Our target was a winged helix DNA-binding protein from Solirubrobacter: MVTQPGLHDNDLVLWTQLLGEVLNAEILERLRAEHPRVRYSHGFLIQQLVEGPRPIGEIAENLGVTSQAVSKAVRELEALGYVERWSDPGDGRVRRVALTDSGRALLEAGRAIRAALNAELAGVLGAERAAAAASTLKAALQARGAMPAVSARRLSPSEL

And the starting design was this 63-residue minibinder: MTREEAFERARRRFERWLEPIGEEDAAFALRGLATAYDAGMDPDEALALLQELYRPMRERALR

Predicted structure:
């Protein structure tokens, strides 16, 4: 692939986007070895439940999607056994969602795969270069004012 | 042929090449092709790049 030397070499936006897509595809492929019906969109919902049960309306707000979209994903995850839902005892209009034991196992599998991919990247790049790359990407997010959304898990899956 | 027409041709070729991977997983690769195209890359160069990036995954799917 050498048709025009250096034209895109410093295109930080291009390489960040492509690397993100490649890593997301790899994570999903590895997850499917033991969780064959998991979908990419399921990950965003699972992450909302890491710290415990959460109302559907709050999940929708955090992800920047409709409650109907969240309900659809919840039904899919419930059918797969990864989440359970119920009406709030204090307000029957509020539906809450939590991870089951199987949902926690899926979450832990994803964490293990992420750790493995980070170790593989560090092995190829060297630990110092890998750390510098992560630091640079984090600094770029800070400069764009995006760290509050990342910390609150409010970055939505707007690209479909 | 226009640049847009060349992209549509490259996209359809990539979709066929990605068939072993499966539709949902291939969606990441197709977004990558669009990303390279939007960055100004020639459609045939973008196709070659994305094929290289996803070749290991495709080869695993063919096993």
């Amino acid at each position: 692939m050498v048709t025009q030397p250096g034209l895109h070499d410093n295109d930080l936006v291009l390489w960040t986007q492509l690397l993100g897509e490649v890593l997301n595809a790899e994570i999903l492929e590895r997850l499917r070895a033991e969780h064959p019906r998991v979908r990419y969109s399921h990950g965003f919902l699972i992450q909302q439940l890491v710290e415990g049960p959460r109302p559907i309306g709050e999940i929708a707000e955090n992800l920047g999607v409709t409650s109907q979209a969240v309900s659809k994903a919840v039904r899919e995850l419930e059918a797969l056994g990864y989440v359970e839902r119920w009406s709030d005892p204090g307000d029957g209009r509020v539906r809450r969602v939590a991870l089951t034991d199987s949902g926690r196992a899926l979450l832990e599998a994803g964490r293990a795969i992420r750790a493995a991919l980070n170790a593989e990247l560090a092995g190829v790049l060297g630990a110092e270069r890998a750390a510098a790359a992560a630091s640079t990407l984090k600094a770029a997010l800070q400069a764009r004012g995006a760290m509050p959304a990342v910390s609150a898990r409010r970055l939505s899956p707007s690209e479909l | 042929m226009t640049r847009e027409e060349a992209f549509e041709r490259a996209r359809r070729r990539f979709e066929r090449w990605l068939e072993p991977i499966g539709e949902e997983d291939a969606a990441f690769a197709l977004r990558g092709l669009a990303t390279a195209y939007d960055a100004g890359m020639d459609p045939d160069e973008a196709l070659a790049l994305l094929q290289e990036l996803y070749r290991p995954m495709r080869e695993r799917a063919l096993r």

The site lay mostly along a helical stretch of the target, running from a hydrophobic patch at L14, W15, L18 and V22 to a charged end at E26, E29 and R32, with R39 and Y40 nearby. The binder met it with its second and third helices. All structures here were predicted, and every binding outcome was computed from their interfaces, with nothing measured. Each mutant was compared with the best design up to that point, which I'll call the template.

Let's begin with E45->H, in binder helix 3, where the glutamate rested against target T3. The substitution was predicted to be neutral, and the template stayed. Histidine only grazed T3, suggesting that this contact mattered little.

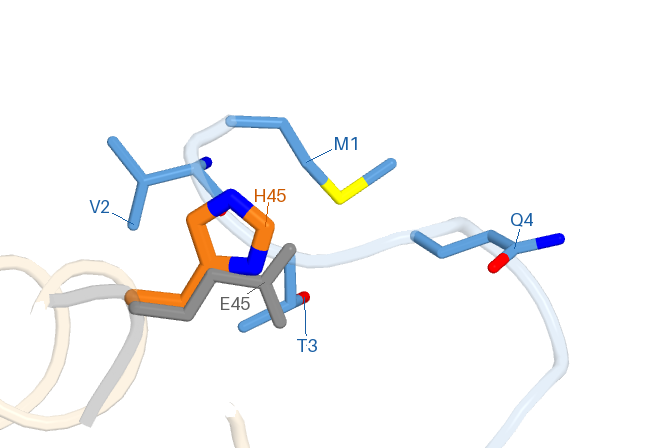
Binder E45->H near target T3 and Q4, with the old side chain gray, the new one orange and target residues blue. Here and below, any dashes link polar atoms that lie close in one sampled model; some don't hold up in repeat predictions, and the text doesn't count them.

In helix 2, F28->L replaced a ring nestled among target E21, N24, A25 and Y40. Predicted binding was weaker. The mutant could not be placed reliably on the target; perhaps leucine lacked the broad surface needed to span those residues.

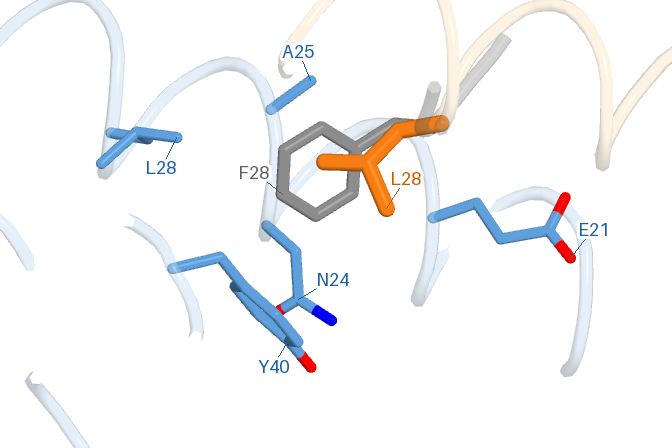
Binder F28->L among target E21, N24, A25 and Y40.

One turn away, E24->L changed a glutamate that formed a salt bridge with target R32, lay against R39 and hydrogen-bonded to the backbone of Y40. This was predicted to be strongly deleterious. No dependable binding arrangement emerged, plausibly because leucine could supply neither the charge nor the hydrogen bond.

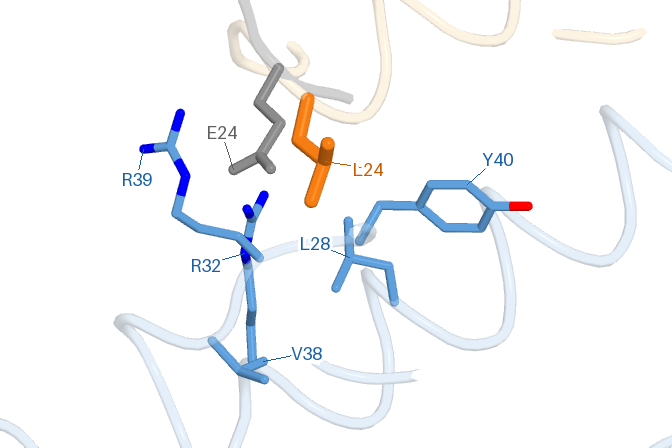
Binder E24->L, overlaid on the earlier design's position, beside target R32, R39 and Y40.

With E45->T, we were back at the glutamate that touched target T3. Predicted binding was essentially unchanged, so the template remained. Threonine made no lasting contact with the target, another sign that this position was peripheral.

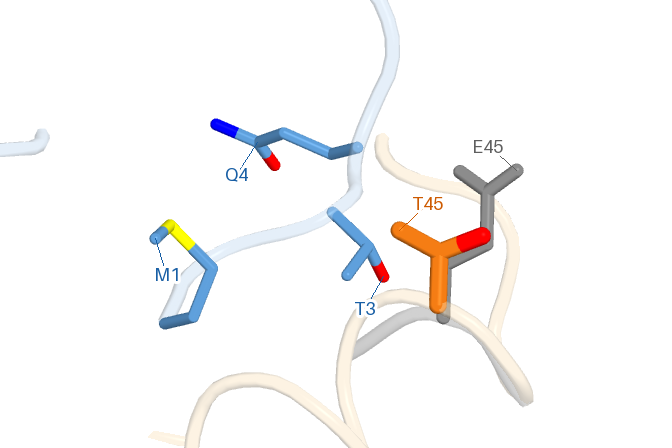
Binder E45->T near target M1, T3 and Q4.

The next mutant combined T35->I and E45->K. The threonine, in helix 2, sat against target Q17 and L18, and the glutamate against T3. Predicted binding was stronger, and both substitutions entered the template. Isoleucine kept the threonine's partners and reached target E21, lysine found no steady partner, and binder Y54 gained a hydrogen bond to the backbone of target E21. A larger nonpolar side chain beside target L18 seemed the likely explanation, although neither substitution was tested alone.

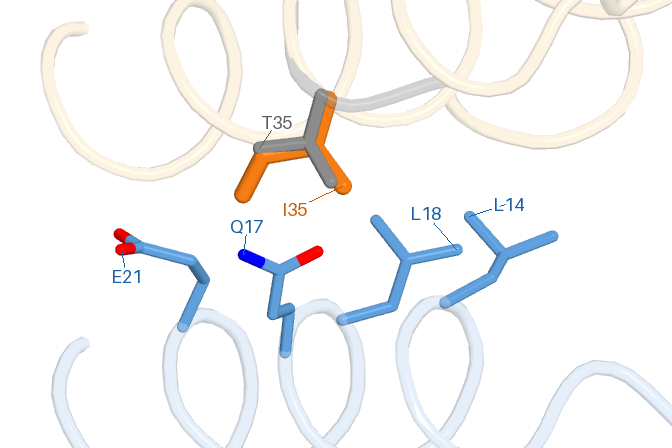
Binder T35->I facing target Q17, L18 and E21.

Now consider Y54->L, in helix 3. That tyrosine leaned on target V22 and hydrogen-bonded to the backbone at E21 and V22. The mutant's predicted binding was much weaker. Its position on the target was uncertain, but leucine may have been too small to fill the space left by the ring.

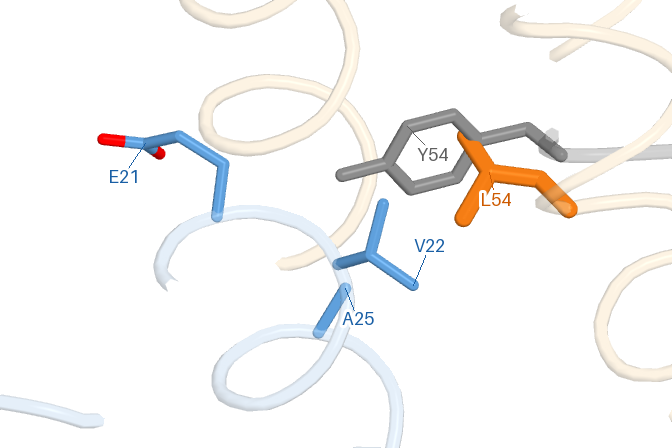
Binder Y54->L beside target E21, V22 and A25.

I35->N came together with R60->K. The isoleucine touched target Q17, L18 and E21, while the arginine, in helix 3, formed salt bridges with target E26 and E29. The pair was predicted to be highly deleterious. Asparagine retained only Q17, and lysine only E29. Elsewhere, binder L50 picked up target L18, and binder F28 lost target L28. Poorer nonpolar packing, the missing salt bridge, or both could have been responsible.

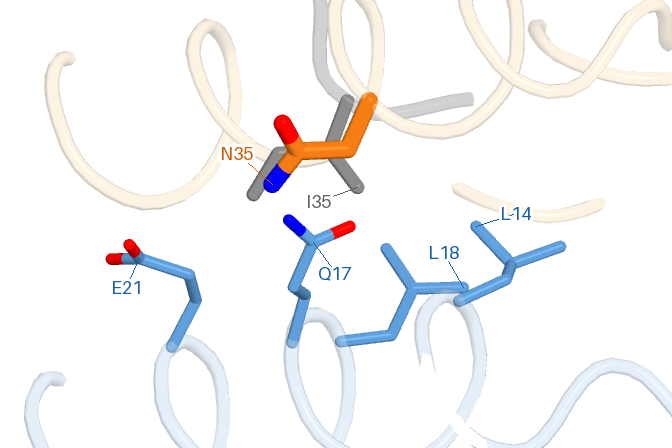
Binder I35->N facing target Q17, L18 and E21.

R31->Y and G32->L altered neighbors in helix 2. The arginine lay against target E21 in a salt bridge, and the glycine just brushed target L18. Together they made predicted binding far weaker, leaving no trustworthy model of the complex. Tyrosine removed the positive charge and leucine may have crowded the target helix, but we can't separate those effects.

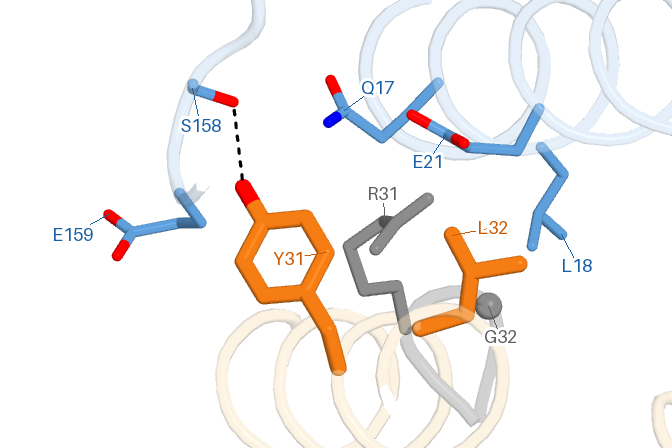
Binder R31->Y and G32->L near target Q17, L18 and E21.

Over in helix 3, L53->Q exchanged a leucine that pressed against target V22. Here, predicted binding was much weaker. The binder had no well-defined placement, probably because a polar amide was a poor partner for valine's hydrocarbon side chain.

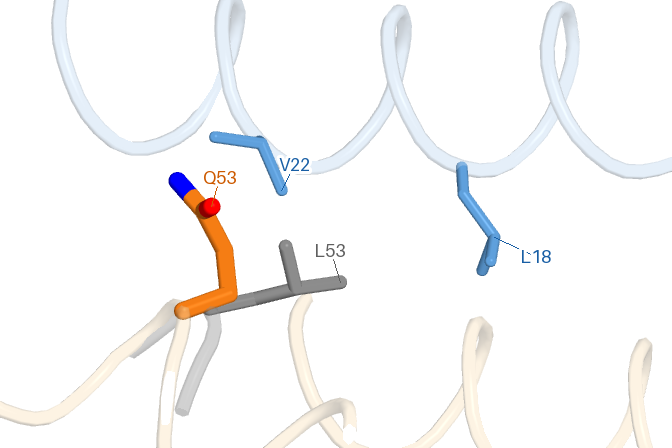
Binder L53->Q, overlaid on the earlier design's position, beside target L18 and V22.

Another mutant paired E24->W with R31->Y. In this template, the glutamate touched target L28, R39 and Y40 while holding R32 and the Y40 backbone, and the arginine paired with target E21. The combination was predicted to be strongly deleterious. Its contacts could not be read reliably, though trading both salt bridges for bulky, uncharged rings was a plausible cause.

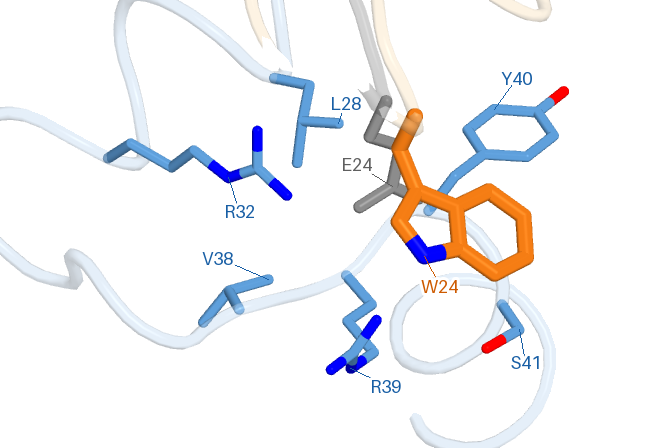
Binder E24->W among target L28, R32, R39 and Y40.

D25->E added one methylene to a helix 2 aspartate that formed a salt bridge with target R32. Predicted binding was much stronger, and this mutant became the template. Glutamate kept the bridge and also lay against target L28 and E29, although binder F28 lost its contact with target L28. The extra length presumably let the side chain pack along the helix while presenting the same charge.

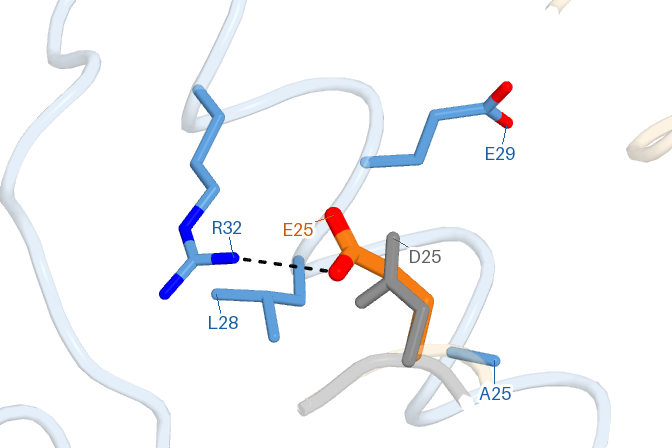
Binder D25->E beside target L28, E29 and R32.

Then came M57->N, in helix 3, where methionine stretched across target A25, E26 and E29. The change was predicted to be deleterious. Asparagine hydrogen-bonded to target E29 but gave up that packing, and binder E25 also lost touch with target E29. Apparently the new hydrogen bond did not repay the loss of a long, flexible nonpolar chain.

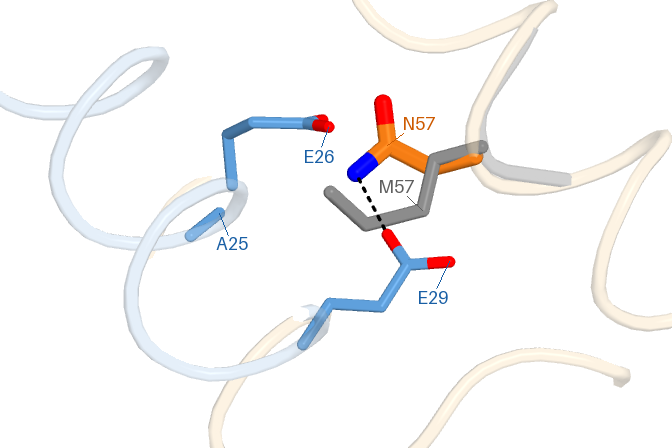
Binder M57->N near target A25, E26 and E29.

E24->I returned to the glutamate that sat among target L28, R39 and Y40, with its salt bridge to R32 and its hydrogen bond to the Y40 backbone. Predicted binding became far weaker. Notice that isoleucine still touched target L28 and R39, but had lost R32 and Y40. As with leucine earlier, the likely lesson was that nonpolar contact could not replace the carboxylate.

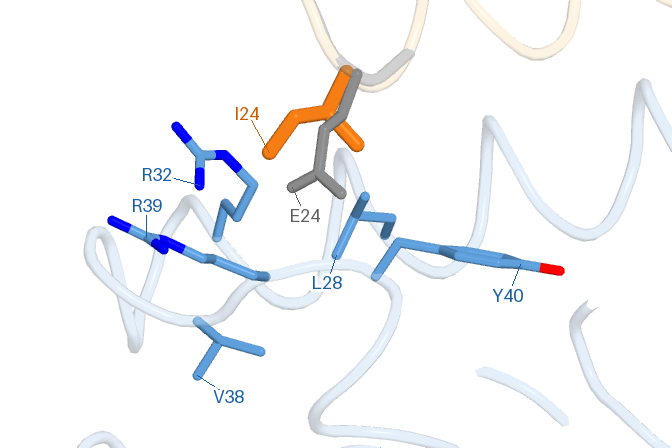
Binder E24->I among target L28, R32, R39 and Y40.

E24->Y changed that same glutamate, this time alongside L49->R, at a helix 3 leucine resting on target W15. For this pair, predicted binding was much weaker, and the geometry of the complex was unresolved. Losing the carboxylate may have been enough, so the cost of putting a charge beside target W15 remained unknown.

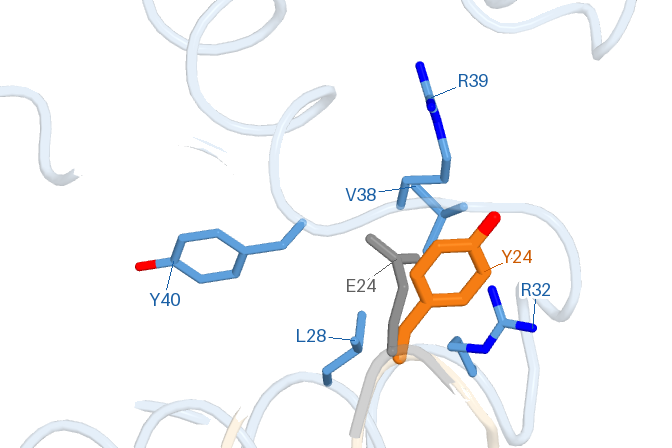
Binder E24->Y beside target L28, R32, R39 and Y40.

Next, F28->H was combined with R60->K. The phenylalanine contacted target E21, N24, A25 and Y40, and in this template the arginine paired with target E29. The mutant was predicted to be severely deleterious. Yet histidine hydrogen-bonded to E21 and kept the ring's other partners, and lysine preserved the salt bridge. The contacts did not readily explain so large an effect, though burying a more polar ring may have contributed.

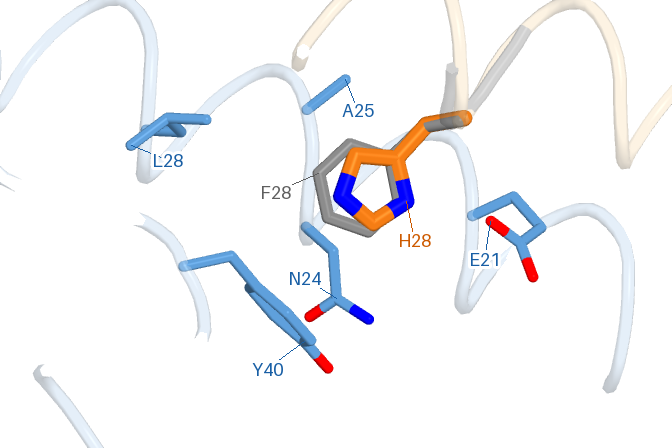
Binder F28->H among target E21, N24, A25 and Y40.

G40->Y took us into the loop between binder helices 2 and 3, where glycine scarcely reached target H8. The result was much weaker predicted binding. Tyrosine settled against H8 and the backbone of binder A39 gained a hydrogen bond to it, while binder M41 lost contact with it. Those exchanges left the size of the effect unexplained; possibly the loop needed a backbone shape that glycine adopts more easily.

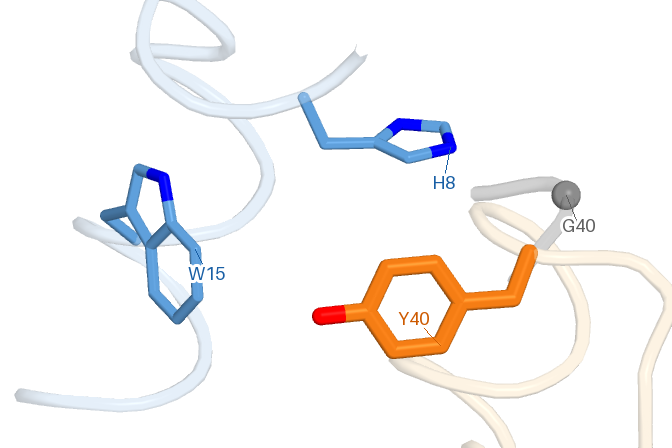
Binder G40->Y near target H8 and W15.

Y54->W revisited the tyrosine that rested on target V22 and hydrogen-bonded to the backbone at E21 and V22. The substitution was predicted to be beneficial, and it joined the template. Tryptophan made neither hydrogen bond, but spread over target E21, V22 and A25. Taken with the leucine mutant, this suggested that a broad aromatic surface mattered more here than the hydroxyl.

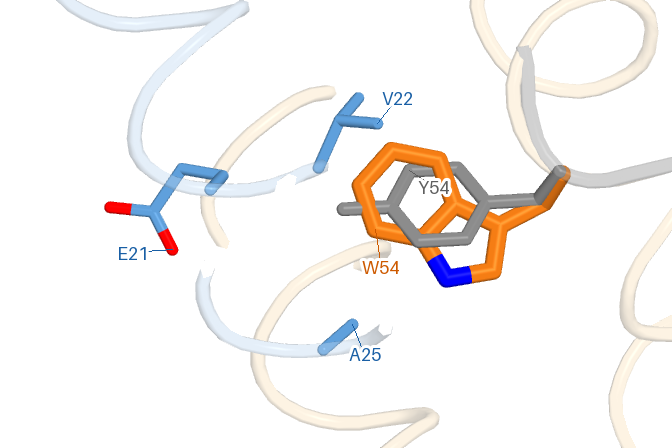
Binder Y54->W beside target E21, V22 and A25.

That made the best design of the series the one carrying D25->E, T35->I, E45->K and Y54->W. Its interface was modelled with confidence, and its predicted binding was much stronger than that of the starting design.

Here is its sequence: MTREEAFERARRRFERWLEPIGEEEAAFALRGLAIAYDAGMDPDKALALLQELWRPMRERALR

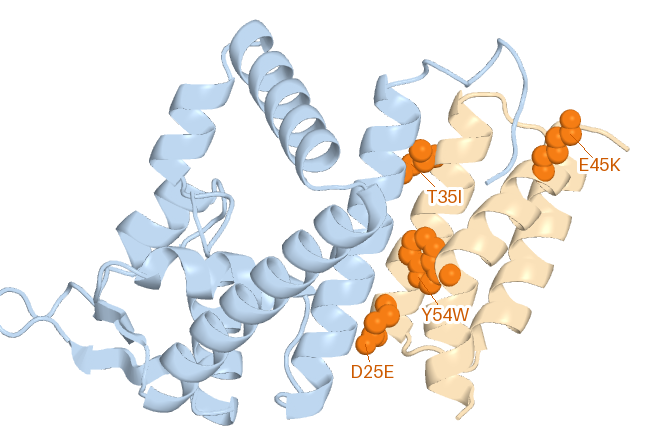
The whole final complex, with the target pale blue, the binder pale orange and side chains that differ from the start as orange spheres.

So what did this target want from a binder? At the charged end, the predictions favored glutamates at binder positions 24 and 25, both pairing with target R32, and the first also holding the backbone of target Y40. In the middle, they favored phenylalanine at binder position 28 and tryptophan at 54, covering the helix around target E21 and A25.

Nonpolar side chains carried much of the rest: binder I35 on target L18, L53 on target V22, and M57 across target A25 and E29. The favored design also kept binder A39 and L49 against target L14 and W15, and binder R31 and R60 opposite target glutamates, although none of those four was varied alone. Binder position 45 appeared tolerant.

The predictions argued against removing the carboxylate at binder position 24, shrinking the rings at 28 or 54 to leucine, putting polar amides at the nonpolar contacts, or replacing the loop glycine at 40 with a bulky ring. They favored side chains that covered a little more of the target helix while still matching its local chemistry.